Client: How does an antibody grip a surface where acids and lysines sit side by side among small nonpolar patches? My target is the large ribosomal subunit protein eL8 from Methanococcus maripaludis.

Its sequence is: MAVYVKFEISQELEEKTAEVVANAEKIKKGANEVTKAVEKGIAKLVVIAQDVQPEEIVAHIPVICDEKGIAYSYSSTKEALGKAAGLEVPTSAIAVVAEGSADELKDLVEKLNGLKA

The starting antibody Fv is: VH: QVQLVQSGAEVKKPGASVKVSCKASGYNIEDYLMNWMRQAPGQGLEWMGWILQLIEWKKYADKFQGRVTFTLDTSISTAYMELSRLRSDDTAVYYCARSDDLFEYPLYWGQGTLVTVSS VL: DVVMTQSPLSLPVTLGQPASISCRSSQSLLTKYGSNYLHWYLQKPGQSPQLLIYKASNRASGVPDRFSGSGSGTDFTLKISRVEAEDVGVYYCMQGWESTRTFGQGTKLEIK

Co-folded model of the target and the binder:
């Protein structure tokens, strides 16, 4: 596992993560915009691709998410994450700033927090 | 339309320092890797390092560690490379280059700055 | 540091003929996700370097399709199917596998 991958995510959770991203009303894309969204406290969920190189680009993101109490999940590749977000290009990270379904987001966040504790 | 415009050519004596500027437009300079490269006359490209201010990350190639400093002045959208204790073999064209959106390679290059170190 | 070795270092080519440039790395540039972190640049006379190919085989925006990249792991090739006068310059490979970036020595392409 890459250094910034703090826990293993099941195929089921990866699929739920993709659904929450796909249904989101507002997202921020890319490591830089995600970093800003977390620091401003507007991110409700962060998703990080597992194949980011160099890893340093995203290595801080789980740390700042933990400091702010923001849940984070993973996607297998930048390509998969970009596709989940409806993008024509790969992306290293996504922040959900406005969810499509509050219940789906809440359920996912609870499951992700269970993996950390 | 990312654009990088570098400062003009400089002539320096051995032992001096030089500070090359790289003014960026079309993006926020603190958000992307800014690479620095150099190229001695008739020679190949050499990576000197980079700065990513957003996460306070500076990396210098081992060869330049202790002699080079990268900084940004975000108020004027300008990156700087300062090289100290110059020697004649520091004569080169110095380039700044912003990374691609995934931070994987230098993509947008400045025009280069010739620094000549002679006695 | 990853050492990048190009061959040939000098490449005289007849206008309209194909050209091929080799780049070898001292370690594999292939990730477990199938990406090769190898990039190609062209520096035309008097100009800054410009990206031609990223991640071994992807043409950068605006690059003619006569340029193609191939290879994986430690061995990579840049091909020009029909050399044109504007292709004159020095070609560099660069590895992006590790944070400390390194370039090959350069291959000078000239029309003979």
């Amino acid at each position: 596992m890459a250094v910034y991958v703090k826990f293993e995510i099941s195929q089921e959770l990866e699929e739920k993560t993709a659904e929450v991203v796909a249904n989101a009303e507002k997202i921020k894309k890319g490591a830089n915009e995600v970093t800003k969204a977390v620091e401003k406290g507007i991110a409700k969920l962060v998703v990080i691709a597992q194949d980011v190189q160099p890893e340093e680009i995203v290595a801080h993101i789980p740390v700042i998410c933990d400091e702010k109490g923001i849940a984070y999940s993973y996607s297998s590749t930048k390509e998969a994450l970009g596709k989940a977000a409806g993008l024509e290009v790969p992306t290293s990270a996504i922040a959900v700033v406005a969810e499509g379904s509050a219940d789906e987001l809440k359920d996912l966040v609870e499951k992700l927090n269970g993996l950390k504790a | 339309q990312v654009q990088l415009v570098q400062s003009g050519a400089e002539v320096k004596k051995p032992g001096a320092s030089v500070k090359v500027s790289c003014k960026a437009s079309g993006y926020n300079i603190e958000d992307y890797l800014m690479n620095w490269m150099r190229q001695a006359p008739g020679q190949g490209l050499e990576w000197m390092g980079w700065i990513l201010q957003l996460i306070e990350w500076k990396k210098y190639a081992d060869k330049f560690q202790g002699r080079v400093t990268f900084t940004l002045d975000t108020s004027i959208s300008t990156a700087y490379m300062e090289l100290s204790r110059l020697r004649s073999d520091d004569t080169a064209v110095y380039y700044c280059a912003r990374s691609d959106d995934l931070f994987e390679y230098p993509l947008y290059w400045g025009q280069g700055t010739l620094v000549t170190v002679s006695s | 540091d990853v050492v990048m070795t190009q061959s040939p270092l000098s490449l005289p080519v007849t206008l309209g003929q194909p050209a091929s440039i080799s780049c070898r790395s001292s370690q594999s540039l292939l990730t477990k996700y199938g990406s090769n972190y190898l990039h190609w640049y062209l520096q035309k006379p008097g100009q800054s370097p410009q990206l031609l190919i990223y991640k071994a085989s992807n043409r950068a925006s605006g690059v003619p399709d006569r340029f193609s990249g191939s290879g994986s792991g430690t061995d990579f090739t840049l091909k020009i199917s029909r050399v044109e006068a504007e292709d004159v310059g020095v070609y560099y490979c660069m590895q992006g596998w590790e944070s400390t970036r390194t370039f090959g020595q350069g291959t000078k392409l000239e029309i003979k």

Consultant: It has to match shape and charge together, since a side chain attracted to one residue may be repelled by the next. The structures and the binding outcomes drawn from them are all computed, not measured. HC and LC mark the binder's heavy and light chains, each numbered sequentially. Every step is compared with the working design, meaning the best so far.

Client: Would swapping HC Glu104 to Tyr let it outcompete the starting design?

Consultant: Plausibly not; the predictions look evenly matched. In CDR-H3, the glutamate forms a salt bridge with target Lys78. The tyrosine variant docks differently, with the ring against the target's own Glu104 and a hydrogen bond to target Asp107. Because the pose changes, this says little about the bridge's worth. The start remains the working design.

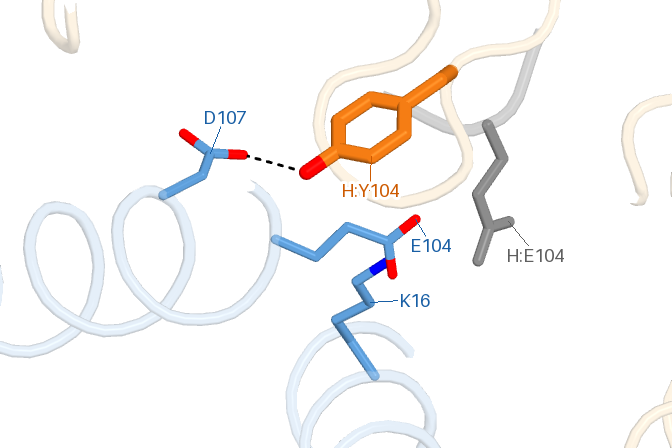
HC Glu104 to Tyr, with the old binder laid onto the new pose, the old side chain gray, the new one orange, and target Lys16, Glu104 and Asp107 blue. Dashes in these pictures mark polar contacts in a single prediction; the discussion ignores those that don't recur across predictions.

Client: What's the likely effect of HC Phe103 to Gly?

Consultant: A large predicted loss in binding. This CDR-H3 ring rests on target Ile57, in a helix. Glycine only grazes that residue and target Gln53 and Pro54, while HC Leu54 loses contact with target Thr35. In this version of the binder, the ring's nonpolar packing seems hard to spare.

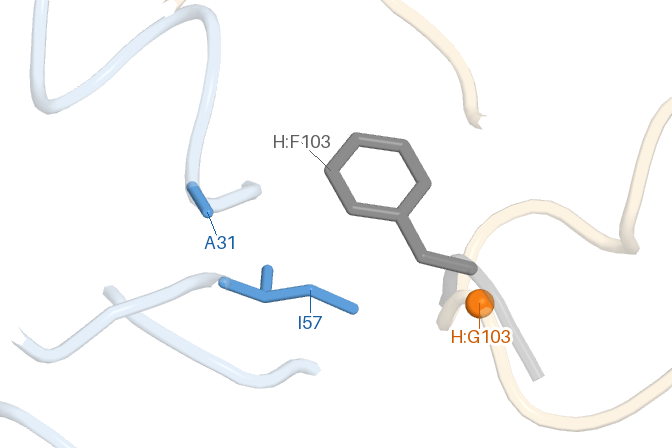
HC Phe103 to Gly, near target Ala31 and Ile57.

Client: Would HC Leu54 to Trp bind better or worse than the working design?

Consultant: Worse, by prediction. The CDR-H2 leucine lies along a target helix, against Asn32, Thr35 and Lys36. Tryptophan reaches target Ala31 and His60 but gives up Lys36. HC Asp31 also loses its salt bridge to that lysine, though it gains a hydrogen bond to target Asn32. The extra bulk may unsettle its neighbour.

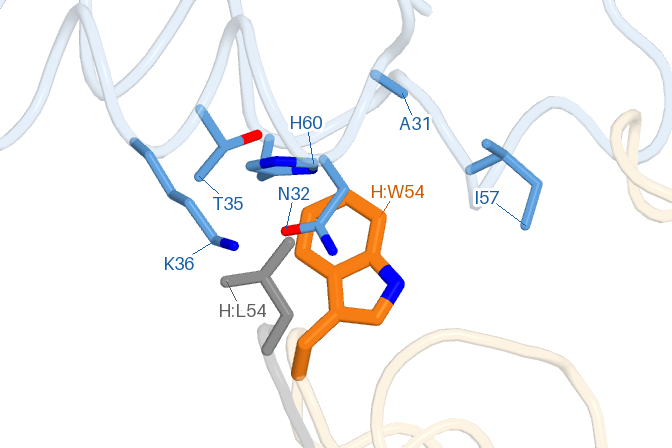
HC Leu54 to Trp, among target Ala31, Asn32, Thr35, Lys36 and His60.

Client: Would the LC Gly96 to Leu variant outcompete the working design?

Consultant: No, it is predicted to lose by a wide margin. This CDR-L3 glycine just brushes target Gln53, and with leucine there is no reliable model of the complex. There may be no room for a side chain, or the loop may need glycine's backbone freedom.

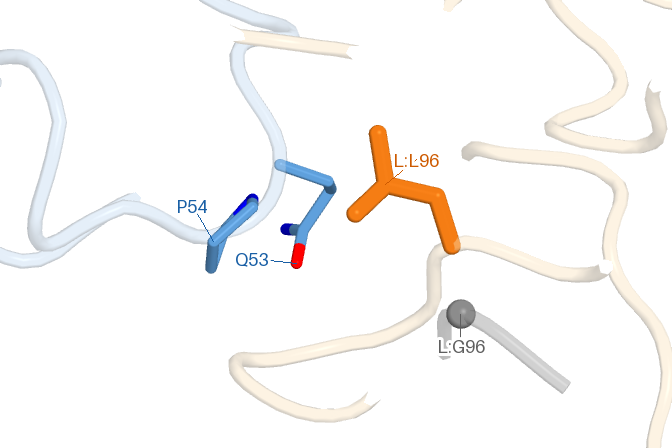
LC Gly96 to Leu, beside target Gln53 and Pro54.

Client: What should I expect from LC Tyr37 to Gln?

Consultant: A steep drop in predicted binding. The CDR-L1 tyrosine leans on target Gln53 and hydrogen-bonds to target Lys78. With glutamine, the binder's placement becomes uncertain. An amide can hydrogen-bond too, but presumably lacks the ring's reach and flat packing surface.

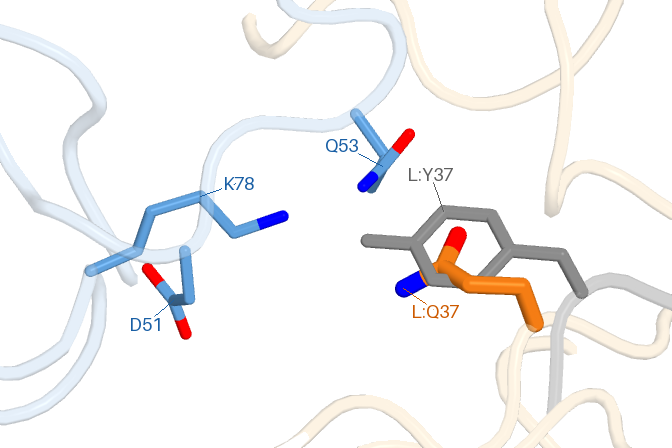
LC Tyr37 to Gln, with target Asp51, Gln53 and Lys78.

Client: Is HC Asp31 to His better or worse?

Consultant: Far worse, as modelled. The CDR-H1 aspartate touches target Asn32 and forms a salt bridge with target Lys36, despite the like charge of target Glu33 nearby. Histidine is bulkier and has no negative charge to offer the lysine, which may be why no dependable pose emerges.

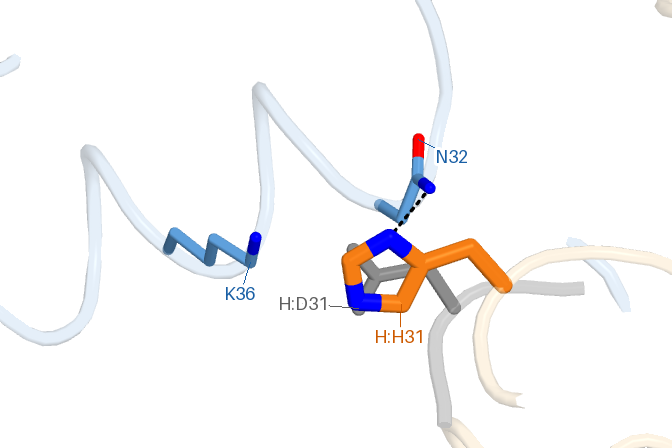
HC Asp31 to His, facing target Asn32 and Lys36.

Client: Could HC Leu102 to Gly beat the working design?

Consultant: No, it is expected to fall far behind. This CDR-H3 leucine nestles against target Lys78 and the target loop residues Pro90 and Thr91. Glycine leaves the docking unresolved. It removes the side chain covering that patch and may also loosen the binder's loop.

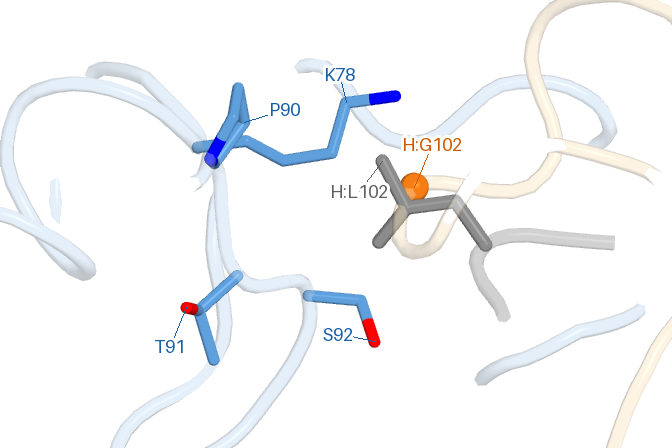
HC Leu102 to Gly, by target Lys78, Pro90, Thr91 and Ser92.

Client: What is HC Asp31 to Thr likely to do?

Consultant: Cut predicted binding sharply. Threonine is closer to aspartate's size, but it is neutral and cannot replace the salt bridge to target Lys36. The complex is too uncertain to show any new contacts.

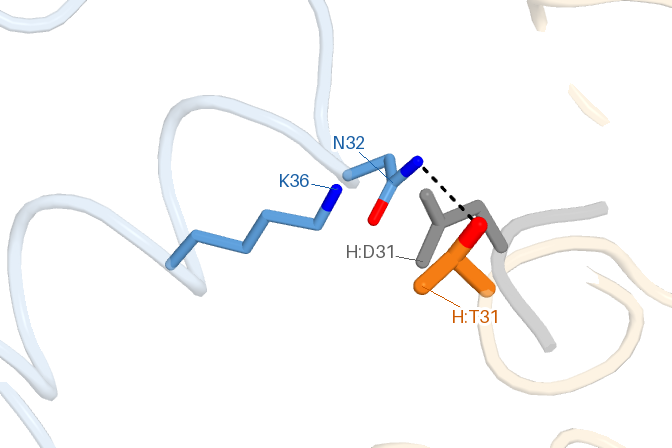
HC Asp31 to Thr, near target Asn32 and Lys36.

Client: And HC Asp31 to Ser, better or worse?

Consultant: Far worse in the predictions, again without a trustworthy pose. Serine is small enough that crowding is unlikely. Histidine, threonine and serine all lack the negative charge, which points to the pairing with target Lys36.

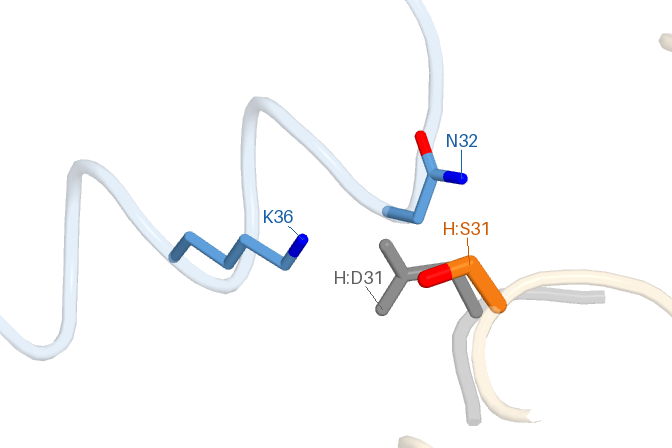
HC Asp31 to Ser, beside target Asn32 and Lys36.

Client: Would HC Ile55 to Tyr win out over the working design?

Consultant: No, it is predicted to lose heavily. The CDR-H2 isoleucine sits against target His60, on a helix, and the tyrosine variant cannot be placed with confidence. A long ring with a polar tip may not fit where a compact branched chain does.

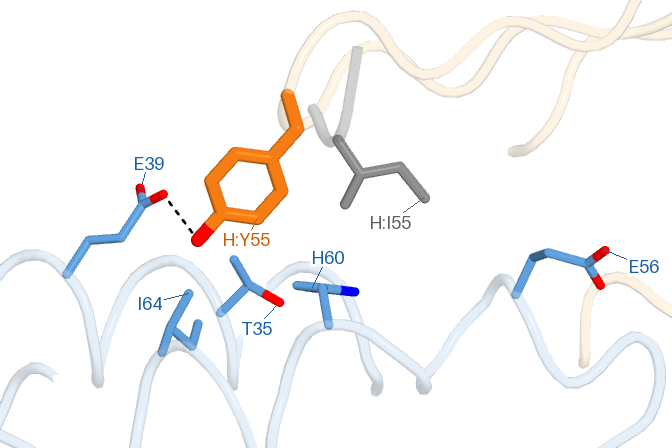
HC Ile55 to Tyr, amid target Thr35, Glu39, Glu56, His60 and Ile64.

Client: What's the likely effect of HC Phe103 to Trp?

Consultant: A large loss in computed binding. Phenylalanine's contact with target Ile57 gives way to an unreliable pose. Tryptophan is still aromatic, so I suspect its larger ring is the difficulty.

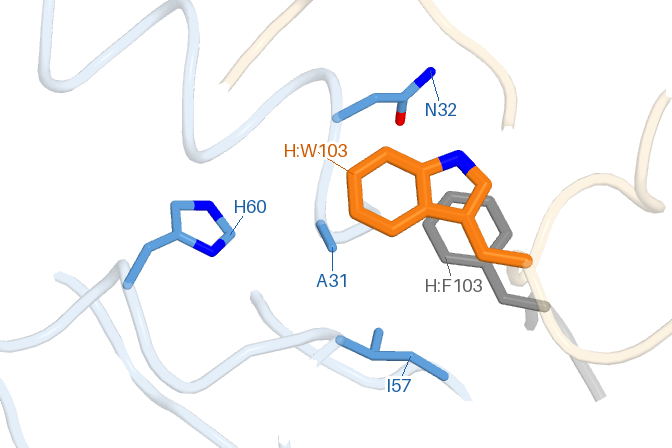
HC Phe103 to Trp, with target Ala31, Asn32, Ile57 and His60.

Client: Does HC Leu102 to Met come out better or worse?

Consultant: Predicted binding is far worse. Leucine's fit against target Lys78, Pro90 and Thr91 has no convincing counterpart with methionine. Taken with the glycine swap, this suggests the patch needs filling by a branched shape, and that a flexible nonpolar chain is insufficient.

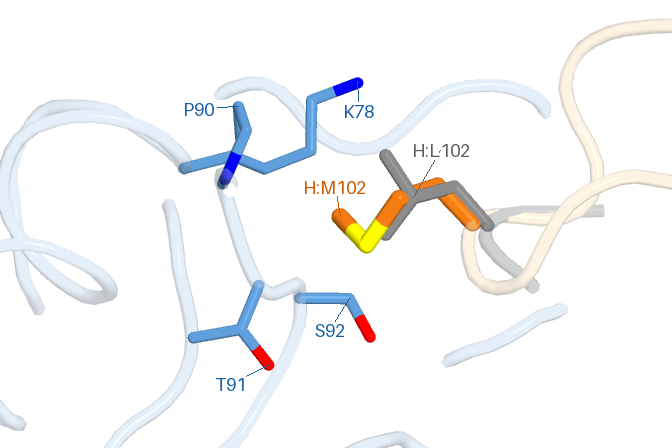
HC Leu102 to Met, near target Lys78, Pro90, Thr91 and Ser92.

Client: Would HC Trp57 to Leu outcompete the working design?

Consultant: Yes, the prediction is that it would. In CDR-H2, tryptophan contacts target Pro54 and Glu56, whereas leucine keeps only Glu56. The contacts don't explain the gain, though a smaller side chain might let the loop settle more easily. HC Leu57 joins the working design.

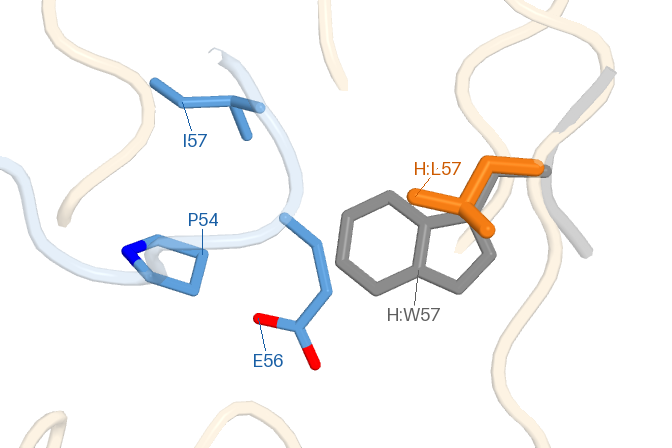
HC Trp57 to Leu, beside target Pro54, Glu56 and Ile57.

Client: What would LC Ser35 to Asp probably do?

Consultant: Improve predicted binding. The CDR-L1 serine has no lasting contact with the target. Aspartate lands near target Asp51, which should ordinarily repel it, but LC Tyr33 gains a hydrogen bond to the backbone of target Gln50. The benefit may therefore be indirect, through the loop's position. This swap is carried forward too.

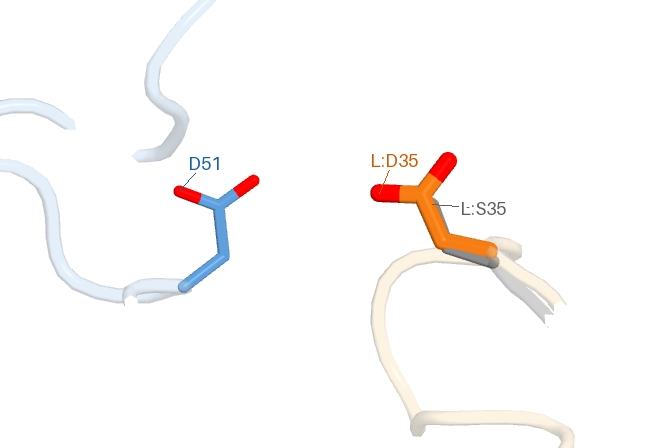
LC Ser35 to Asp, with target Asp51.

Client: On this working design, would HC Phe103 to Gly bind better or worse?

Consultant: Neither; it is predicted to be about the same, so phenylalanine stays. Glycine again hardly reaches target Ile57, but now HC Leu33 picks up that residue, HC Trp50 meets target Glu56, and LC Tyr33 meets target Thr77. These may offset the missing ring, the lost contact of HC Leu54 with target Lys36, and the lost backbone bond to target Gln50. A swap's cost can depend on the surrounding sequence.

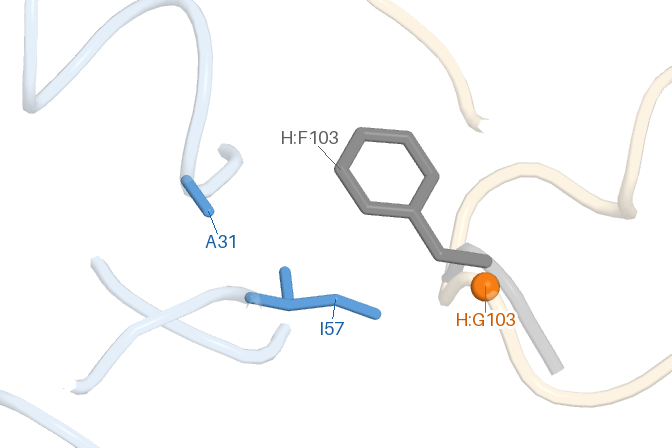
HC Phe103 to Gly, alongside target Ala31 and Ile57.

Client: Could LC Tyr37 to Leu outdo the working design?

Consultant: No, it is expected to lose. Leucine still touches target Gln53 but cannot hydrogen-bond to target Lys78, and HC Leu102 slips off that lysine and target Pro90. LC Asp35 also comes near the like charge of target Glu79. Together with the glutamine result, this suggests the position needs both ring and hydroxyl.

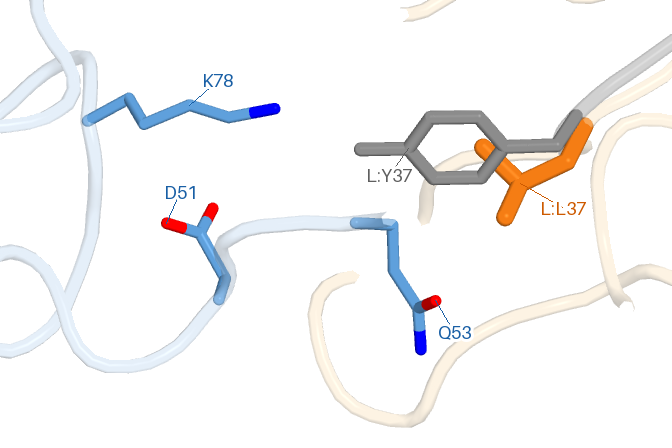
LC Tyr37 to Leu, by target Asp51, Gln53 and Lys78.

Client: What's the likely effect of HC Leu54 to Thr?

Consultant: A loss in modelled binding. Threonine stays against target Asn32 and Thr35, even adding a hydrogen bond to the former, but misses target Lys36. HC Asp31 also stops packing against target Asn32. Tryptophan misses the same lysine, so leucine's coverage of the helix may matter more than an added polar bond.

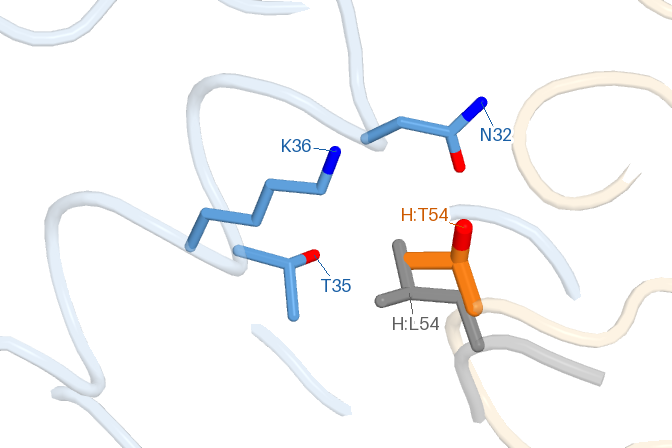
HC Leu54 to Thr, facing target Asn32, Thr35 and Lys36.

Client: Would HC Asp31 to Glu be better or worse?

Consultant: Worse, the predictions say. Glutamate keeps aspartate's contacts, including the salt bridge to target Lys36 and a hydrogen bond, present in the working design, from its backbone to target Asn32. However, HC Leu54 comes away from target Thr35 and Lys36, and LC Tyr33 loses its backbone bond to target Gln50. The longer acid seems to preserve the bridge by shifting the binder.

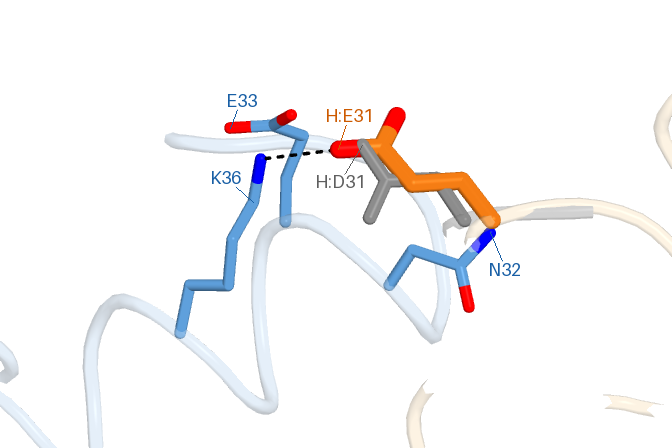
HC Asp31 to Glu, with target Asn32, Glu33 and Lys36.

Client: Would LC Trp97 to Leu outcompete the working design?

Consultant: Plausibly yes, by a slight predicted margin. The CDR-L3 tryptophan only skims target Gln53, while leucine settles against it, perhaps because it fits the space more easily. The swap is kept.

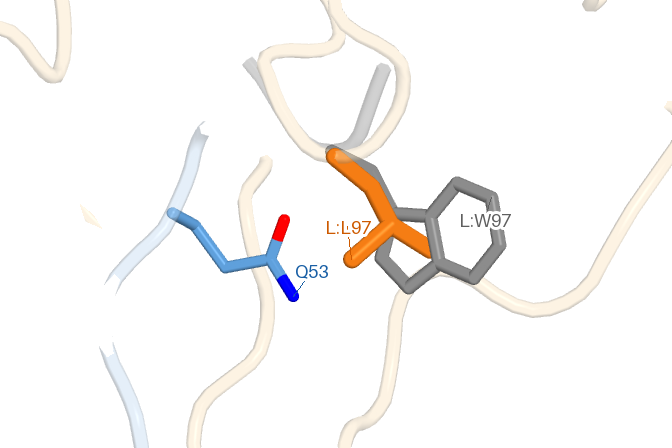
LC Trp97 to Leu, next to target Gln53.

Client: Which design ranks highest overall?

Consultant: The one combining HC Trp57 to Leu, LC Ser35 to Asp and LC Trp97 to Leu. It is predicted to bind far better than the start, with a confidently modelled interface.

Its sequence is: VH: QVQLVQSGAEVKKPGASVKVSCKASGYNIEDYLMNWMRQAPGQGLEWMGWILQLIELKKYADKFQGRVTFTLDTSISTAYMELSRLRSDDTAVYYCARSDDLFEYPLYWGQGTLVTVSS VL: DVVMTQSPLSLPVTLGQPASISCRSSQSLLTKYGDNYLHWYLQKPGQSPQLLIYKASNRASGVPDRFSGSGSGTDFTLKISRVEAEDVGVYYCMQGLESTRTFGQGTKLEIK

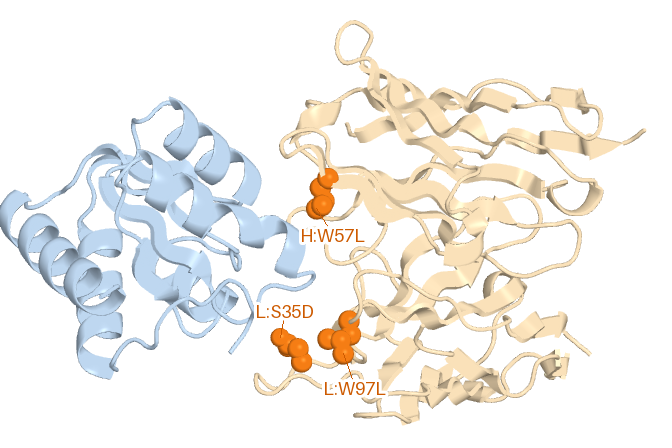
The whole final complex, with the target pale blue, the binder pale orange, and side chains that differ from the start as orange spheres.

Client: So what does this target want from a binder?

Consultant: Along the target helix bearing Asn32 and Lys36, the predictions favor a short acid, HC Asp31, beside a medium-sized nonpolar residue, HC Leu54. Around target Lys78, they favor branched HC Leu102 and the ring and hydroxyl of LC Tyr37. HC Glu104 pairs with that lysine too, though its importance is unsettled. Compact HC Ile55 suits target His60, and HC Phe103 covers target Ile57, although neighbours can apparently compensate in some settings.

They also favor leucine over tryptophan at HC position 57 and, slightly, at LC position 97, along with aspartate at LC position 35 and glycine at LC position 96. They argue against neutralizing or lengthening HC Asp31, trimming or reshaping HC Leu54 and Leu102, and putting larger rings at HC positions 54, 55 and 103.